Scientist: The target is a bacterial DUF2274 domain-containing protein: MDVDETRPGEFRVTVSEGKSRSTHTVTVDPAYARRLGGDAVDAAALVRRSFEFLLEREPKESILGTFALPVIGRYFPEYEREIARRLGG

The starting design is an 82-residue minibinder: REEWELLSDDPEFRRRAARLYRRYVRRGRRRGIRSKAEARELHRRFARDLRAISSPENDEAAAYLLLLFWRALLEQVRRNNQ

Modelled complex:
């Protein structure tokens, strides 16, 4: 899995499984990232951990192509608690 | 009435997607899928076919339907391994 910040607050995530590959565009509000991971949070790391969380629960084909990071919590209510724990916050 | 249908304002997409979903659920049952690998392959095929009939305004509905399909396939695998 590759996570690249293509613009400030916008990340391109590439997920590969065998010969199959998916790409996703994810936006992250800095204030949102700080709420989950604290003032020193690395937004790219937050995005990477969030995709690890998603891939434990669904195939990459089920992940939205373009979305703002908080949208994950709409489909997985435990998301924000779990991701904050994984970030050490 | 399904939650994924509420995410689409396109009744023709909803009808086609629902029919496609039912066809693939039935295919999994007929095959007696028993492994996660079989489920992932069938999920990938459904995703391809669903994408072919979808448009950008239906992306969220399609993504949620794909999640629901994955859960249905895992249930089939569970039943077939009892």
């Amino acid at each position: 899995m590759d996570v690249d910040e293509t613009r400030p607050g916008e990340f391109r995530v590439t997920v590969s499984e065998g010969k199959s590959r998916s790409t996703h565009t994810v936006t992250v509000d800095p204030a949102y990232a700080r709420r989950l991971g604290g003032d020193a949070v690395d937004a790219a790391a937050l995005v990477r951990r969030s995709f690890e969380f998603l891939l434990e629960r669904e195939p990459k084909e089920s992940i939205l192509g373009t979305f703002a990071l908080p949208v994950i919590g709409r489909y997985f209510p435990e998301y924000e608690r779990e991701i904050a724990r994984r970030l050490g916050g | 009435r399904e939650e994924w249908e509420l995410l689409s304002d396109d009744p023709e997409f909803r009808r086609r997607a629902a029919r496609l979903y039912r066809r693939y659920v039935r295919r999994g049952r007929r095959r007696g899928i028993r492994s996660k690998a079989e489920a992932r392959e069938l999920h990938r095929r459904f995703a391809r076919d669903l994408r072919a009939i979808s448009s950008p305004e239906n992306d969220e509905a399609a993504a949620y339907l794909l999640l629901l399909f994955w859960r249905a396939l895992l249930e089939q695998v569970r039943r077939n391994n009892q």

Where does it sit?

Colleague: Its third and fourth helices cover the target's loop residues E58, P59 and L64, the helical stretch K60 to S62, and a patch of R74, Y75 and F76, with E17 on a nearby strand. All structures and binding effects here are a model's estimates, with nothing measured.

Scientist: Binder R40 forms a salt bridge with target E17 and touches P59, Y64 rests on Y75, and W70 covers E58 and P59. How does predicted affinity change with R40->N, Y64->M and W70->N?

Colleague: It falls sharply, and no reliable complex emerges. Losing two aromatic rings may strip away too much packing, but the three effects can't be separated.

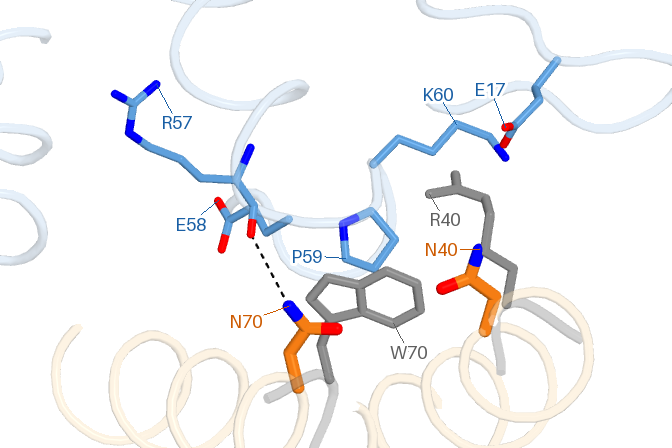
W70->N and R40->N near target E17, E58 and P59, with old side chains gray, new ones orange and target residues blue. The close-ups each come from a single predicted structure, whose polar contacts are dashed; the description keeps to bonds found in a majority of the models.

Scientist: Binder H43 touches target P59 and E61 and hydrogen-bonds to S62, while L67 lies against E58 and F76. Do R40->H, H43->E and L67->I cost us anything?

Colleague: Yes, predicted binding drops steeply, leaving the placement uncertain. One suspect is the new glutamate, which could repel target E61.

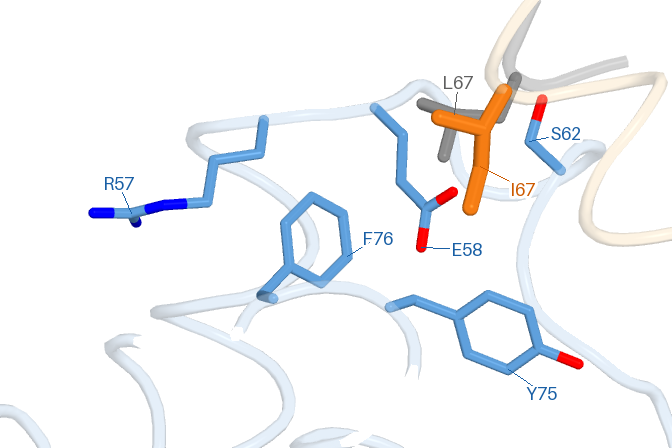
L67->I beside target E58, S62 and F76.

Scientist: L7, in the binder's first helix, only grazes target Y75. Does L7->M improve binding?

Colleague: No, the prediction is roughly neutral. Methionine settles against Y75, but that contact seems to add little, so leucine stays.

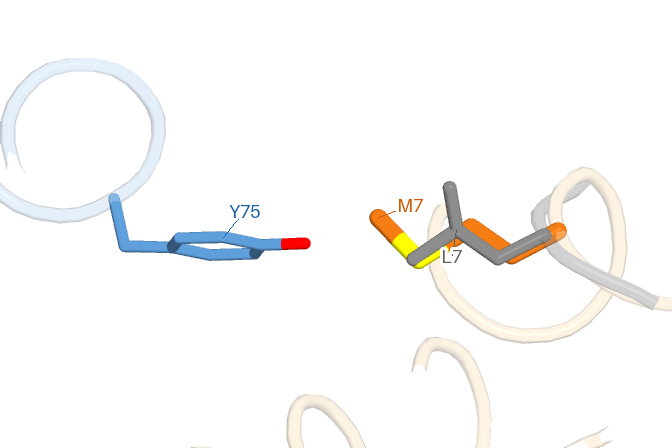
L7->M beside target Y75.

Scientist: Binder D49, in helix three, has no lasting target contact. Does binding go down after D49->E?

Colleague: No, it stays about level in the model. Glutamate keeps the charge and doesn't engage the target either. It isn't kept.

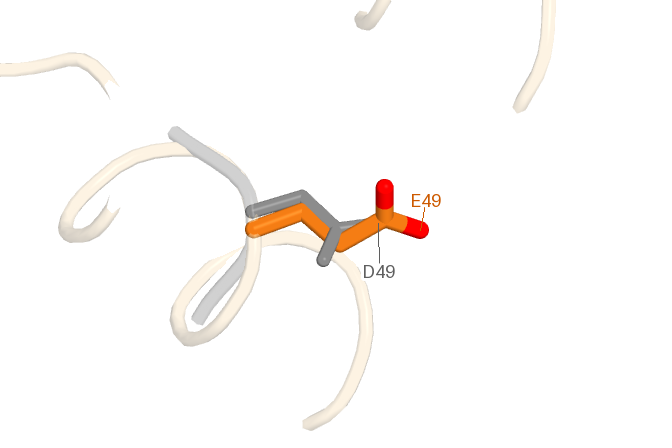
D49->E, with no target residue close enough to draw.

Scientist: Binder D59 brushes target L64, and L66 packs against S62, with a backbone hydrogen bond too. Explain what D59->M, L66->I and L67->P do.

Colleague: They severely impair predicted binding, and no dependable pose remains. Proline lacks the amide hydrogen a helix needs and may distort helix four, though the other mutations could contribute.

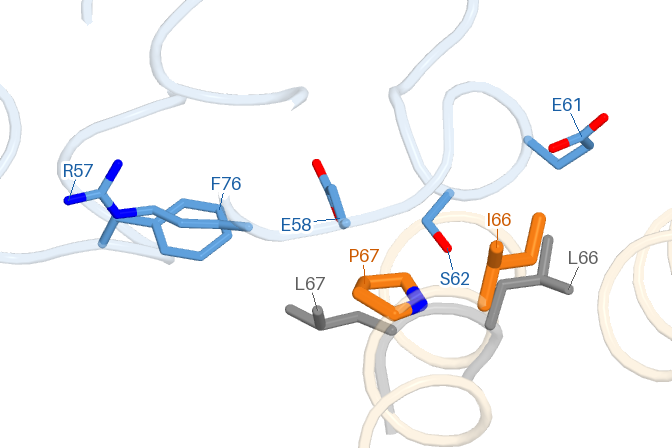
L67->P and L66->I overlaid on the parent's pose, near target E58, S62 and F76.

Scientist: Binder E60 touches target L64, pairs with R74 and hydrogen-bonds to Y75. Describe the effect of E60->D.

Colleague: Predicted affinity falls. Aspartate keeps the salt bridge and makes a backbone hydrogen bond with Y75, and binder H43 now packs on S62. The L64 contact goes, however, probably because the side chain is one carbon shorter.

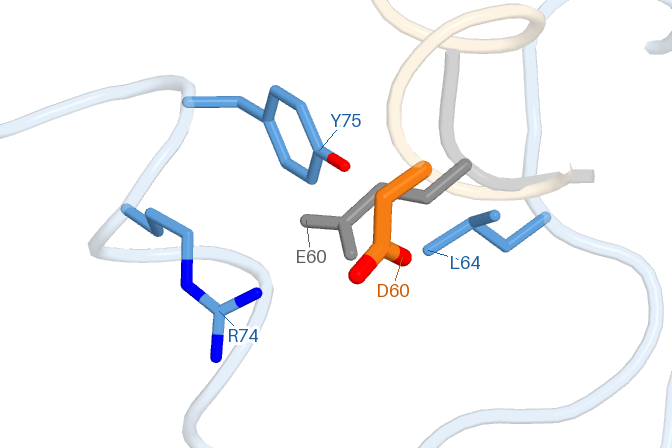
E60->D among target L64, R74 and Y75.

Scientist: Does R40->L alone cost anything, given the arginine's contacts with target E17 and P59?

Colleague: No, predicted binding holds. Leucine still touches P59 without the salt bridge, suggesting that the charge is dispensable here. The starting design remains the parent sequence.

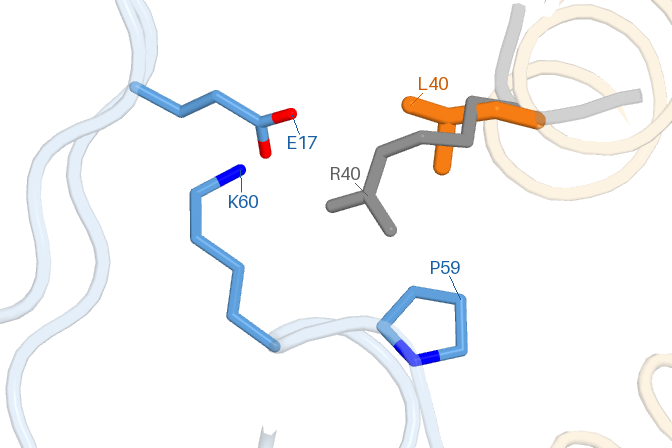
R40->L near target E17, P59 and K60.

Scientist: Does H43->A, replacing the ring that meets target P59, E61 and S62, improve binding?

Colleague: No, predicted binding is far worse, with no convincing pose. A methyl group presumably replaces neither the ring's packing nor its hydrogen bond.

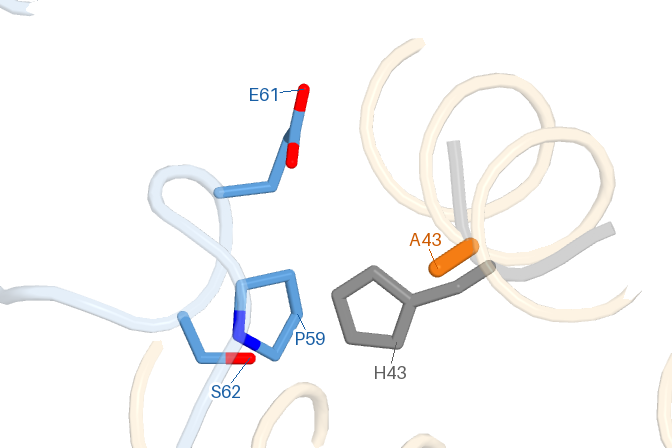
H43->A beside target P59, E61 and S62.

Scientist: Binder A63, in helix four, rests on target L64. Is binding weaker after A63->S?

Colleague: No, it is predicted to go up, and this variant becomes the parent sequence. Serine still touches L64, while binder R40 gains a salt bridge to E61 and nears the like-charged K60. A small shift in seating may be responsible, since the local contacts don't explain the gain.

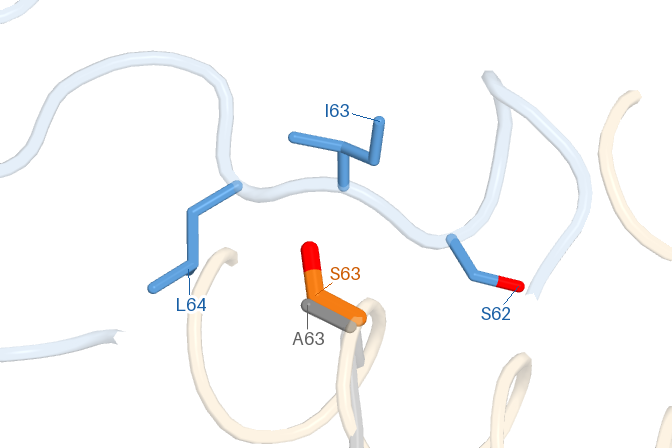
A63->S beside target S62, I63 and L64.

Scientist: Binder S35, in a loop, and A52, in helix three, make no regular target contact, whereas L67 meets E58 and F76. What do S35->N, A52->Q and L67->V do?

Colleague: They greatly impair modelled binding. Valine only skims E58, S62 and F76. Binder S63 gains a hydrogen bond to the S62 backbone, but R40 loses P59 and E61. Valine's short reach is the likeliest cause, as the other two positions stay off the interface.

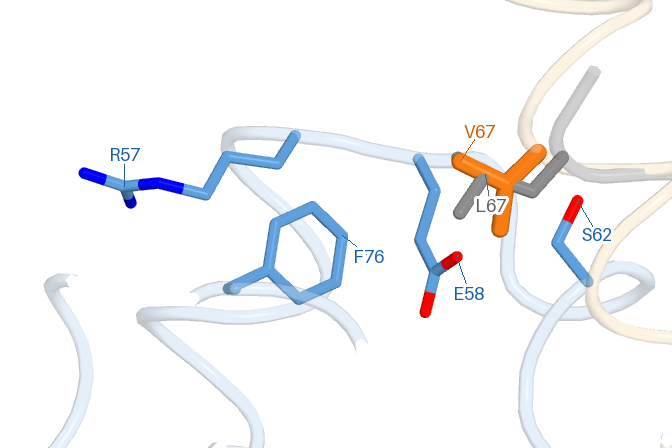
L67->V near target E58, S62 and F76.

Scientist: Binder G28, in helix two, is off the interface, S63 touches target L64, and W70 covers E58 and P59. How does affinity respond to G28->R, S63->A and W70->Y?

Colleague: The predicted value falls. Arginine stays clear, and alanine and tyrosine keep the same partners, but binder R40 loses its E61 bridge and L66 its hydrogen bond to S62. Undoing the serine could explain this, so tyrosine's own effect is unclear.

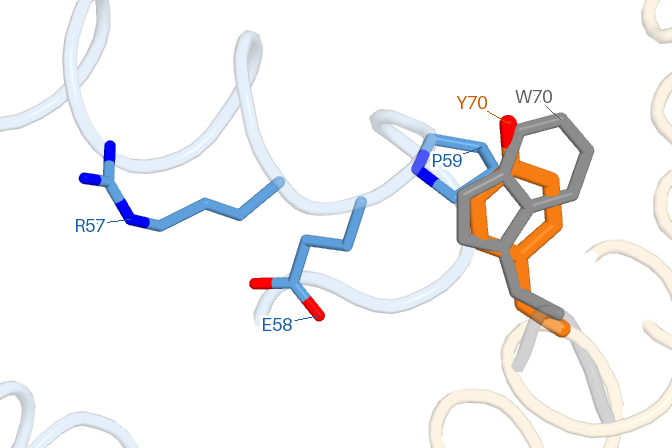
W70->Y beside target R57, E58 and P59.

Scientist: Binder Y64 lies on target Y75, while R45 and L68 have no stable partners across the interface. Do R45->L, Y64->I and L68->Q cost us binding?

Colleague: No, predicted binding gains, and all three enter the parent sequence. Isoleucine touches both target L64 and Y75, while the other two remain out of contact. Binder E3, in helix one, takes over from E60 at R74 and Y75. A compact hydrophobic side chain may suit this spot, though no variant tests isoleucine alone.

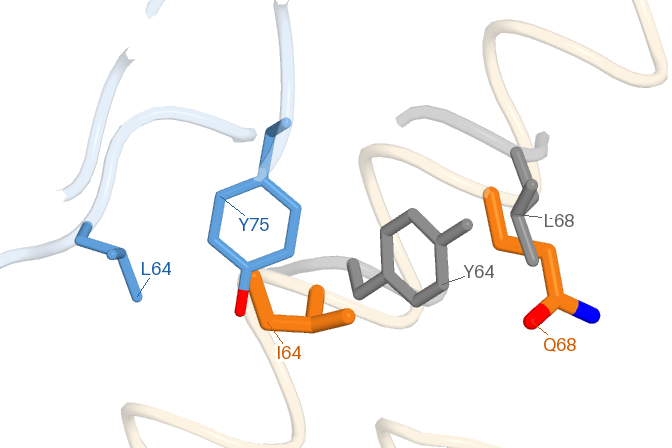
Y64->I and L68->Q near target L64 and Y75.

Scientist: Binder H43 still meets target P59, E61 and S62. Does H43->Y improve binding?

Colleague: No, the prediction is much worse, and the binder finds no clear position. Alanine fares poorly too, so the site probably needs histidine's particular size and hydrogen-bonding geometry.

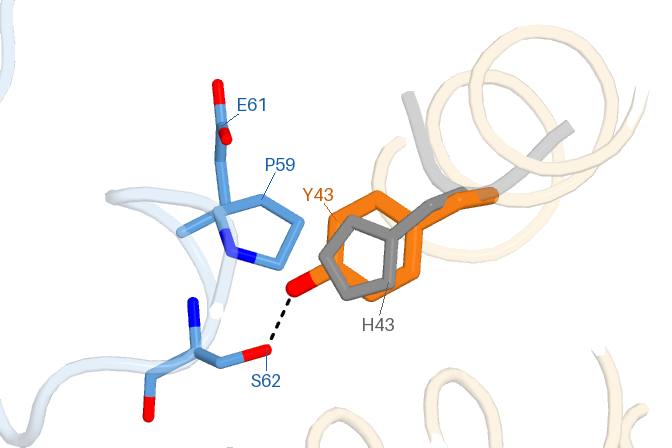
H43->Y beside target P59, E61 and S62.

Scientist: Binder L67 now contacts target E58, Y75 and F76. Does binding go down with L67->M?

Colleague: Yes, by a lot in the model. Methionine retains only Y75. Leucine's forked tip apparently spans this surface in a way an unbranched chain doesn't.

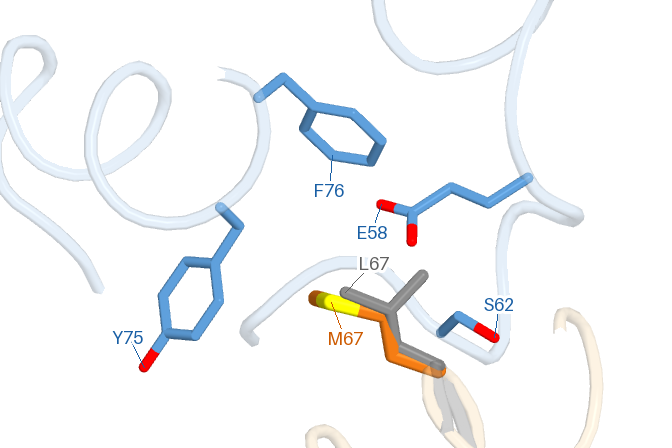
L67->M among target E58, S62, Y75 and F76.

Scientist: Binder E60 and S63 both touch target L64, and L67 reaches E58, Y75 and F76. Explain what E60->Q, S63->R and L67->E do.

Colleague: They badly impair predicted binding, leaving no trustworthy arrangement. Arginine may crowd a small space, and glutamate would put negative charge near target E58, but neither is tested alone.

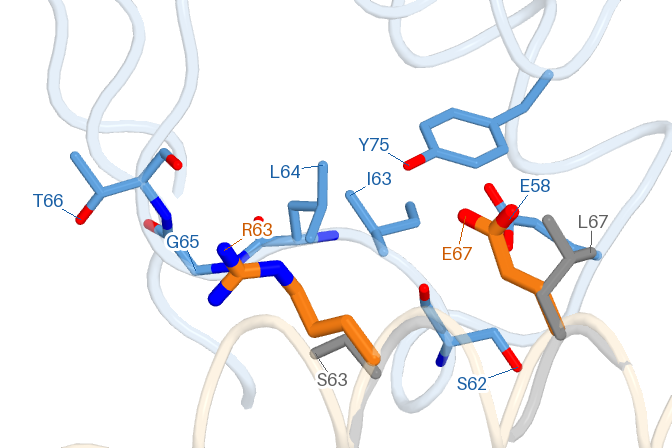
L67->E and S63->R overlaid on the parent's pose, near target E58, S62, L64 and Y75.

Scientist: Binder L66 packs and hydrogen-bonds at target S62. Describe the change with L66->F.

Colleague: Predicted affinity plunges, and the docking becomes uncertain. The rigid ring may be too bulky for such a close approach.

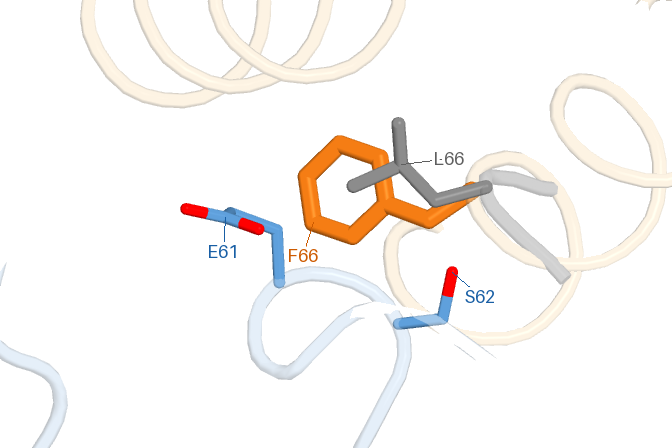
L66->F beside target E61 and S62.

Scientist: Binder E3 engages target R74 and Y75, R51 hydrogen-bonds to the E61 backbone, and I64 touches L64 and Y75. Is there a cost to E3->M, R51->L and I64->F?

Colleague: Yes, a large predicted loss. Methionine and leucine lose contact, phenylalanine keeps only Y75, and binder R40 leaves P59 and E61. Binder E60 regains R74, and S63 picks up S62 and Y75, evidently without compensating. Both the lost polar anchors and the larger ring could matter.

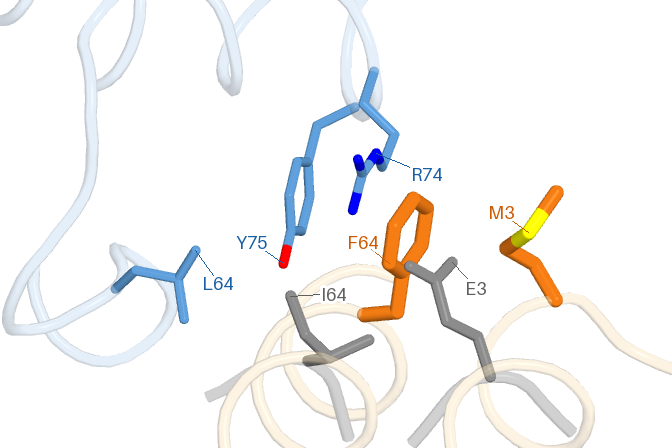
I64->F and E3->M near target L64, R74 and Y75.

Scientist: Which design comes out best overall?

Colleague: The one carrying R45->L, A63->S, Y64->I and L68->Q. It has a confidently modelled interface and is predicted to bind far better than the start: REEWELLSDDPEFRRRAARLYRRYVRRGRRRGIRSKAEARELHRLFARDLRAISSPENDEAASILLLQFWRALLEQVRRNNQ

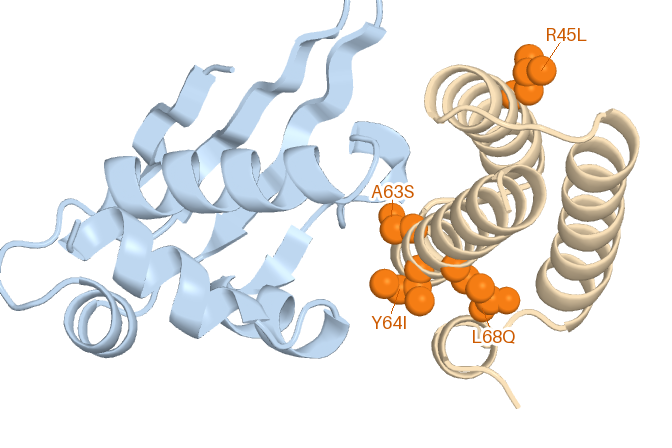
The final complex, with the target pale blue, the binder pale orange and side chains that differ from the start as orange spheres.

Scientist: So what does this target want from a binder?

Colleague: The predictions most clearly favor binder H43 against target P59, E61 and S62, L66 against S62, and L67 across E58, Y75 and F76. Around target L64, they prefer glutamate to aspartate at binder position 60, serine to alanine at 63 and, less certainly, isoleucine at 64.

In the best model, binder W70 covers E58 and P59, E3 pairs with R74, and W70, R51 and R71 hydrogen-bond to the target's backbone, though none is tested alone. Binder positions 7, 40 and 49 look more tolerant. The predictions argue against shrinking or enlarging H43, adding a ring at 66, or replacing L67, even with another hydrophobic residue.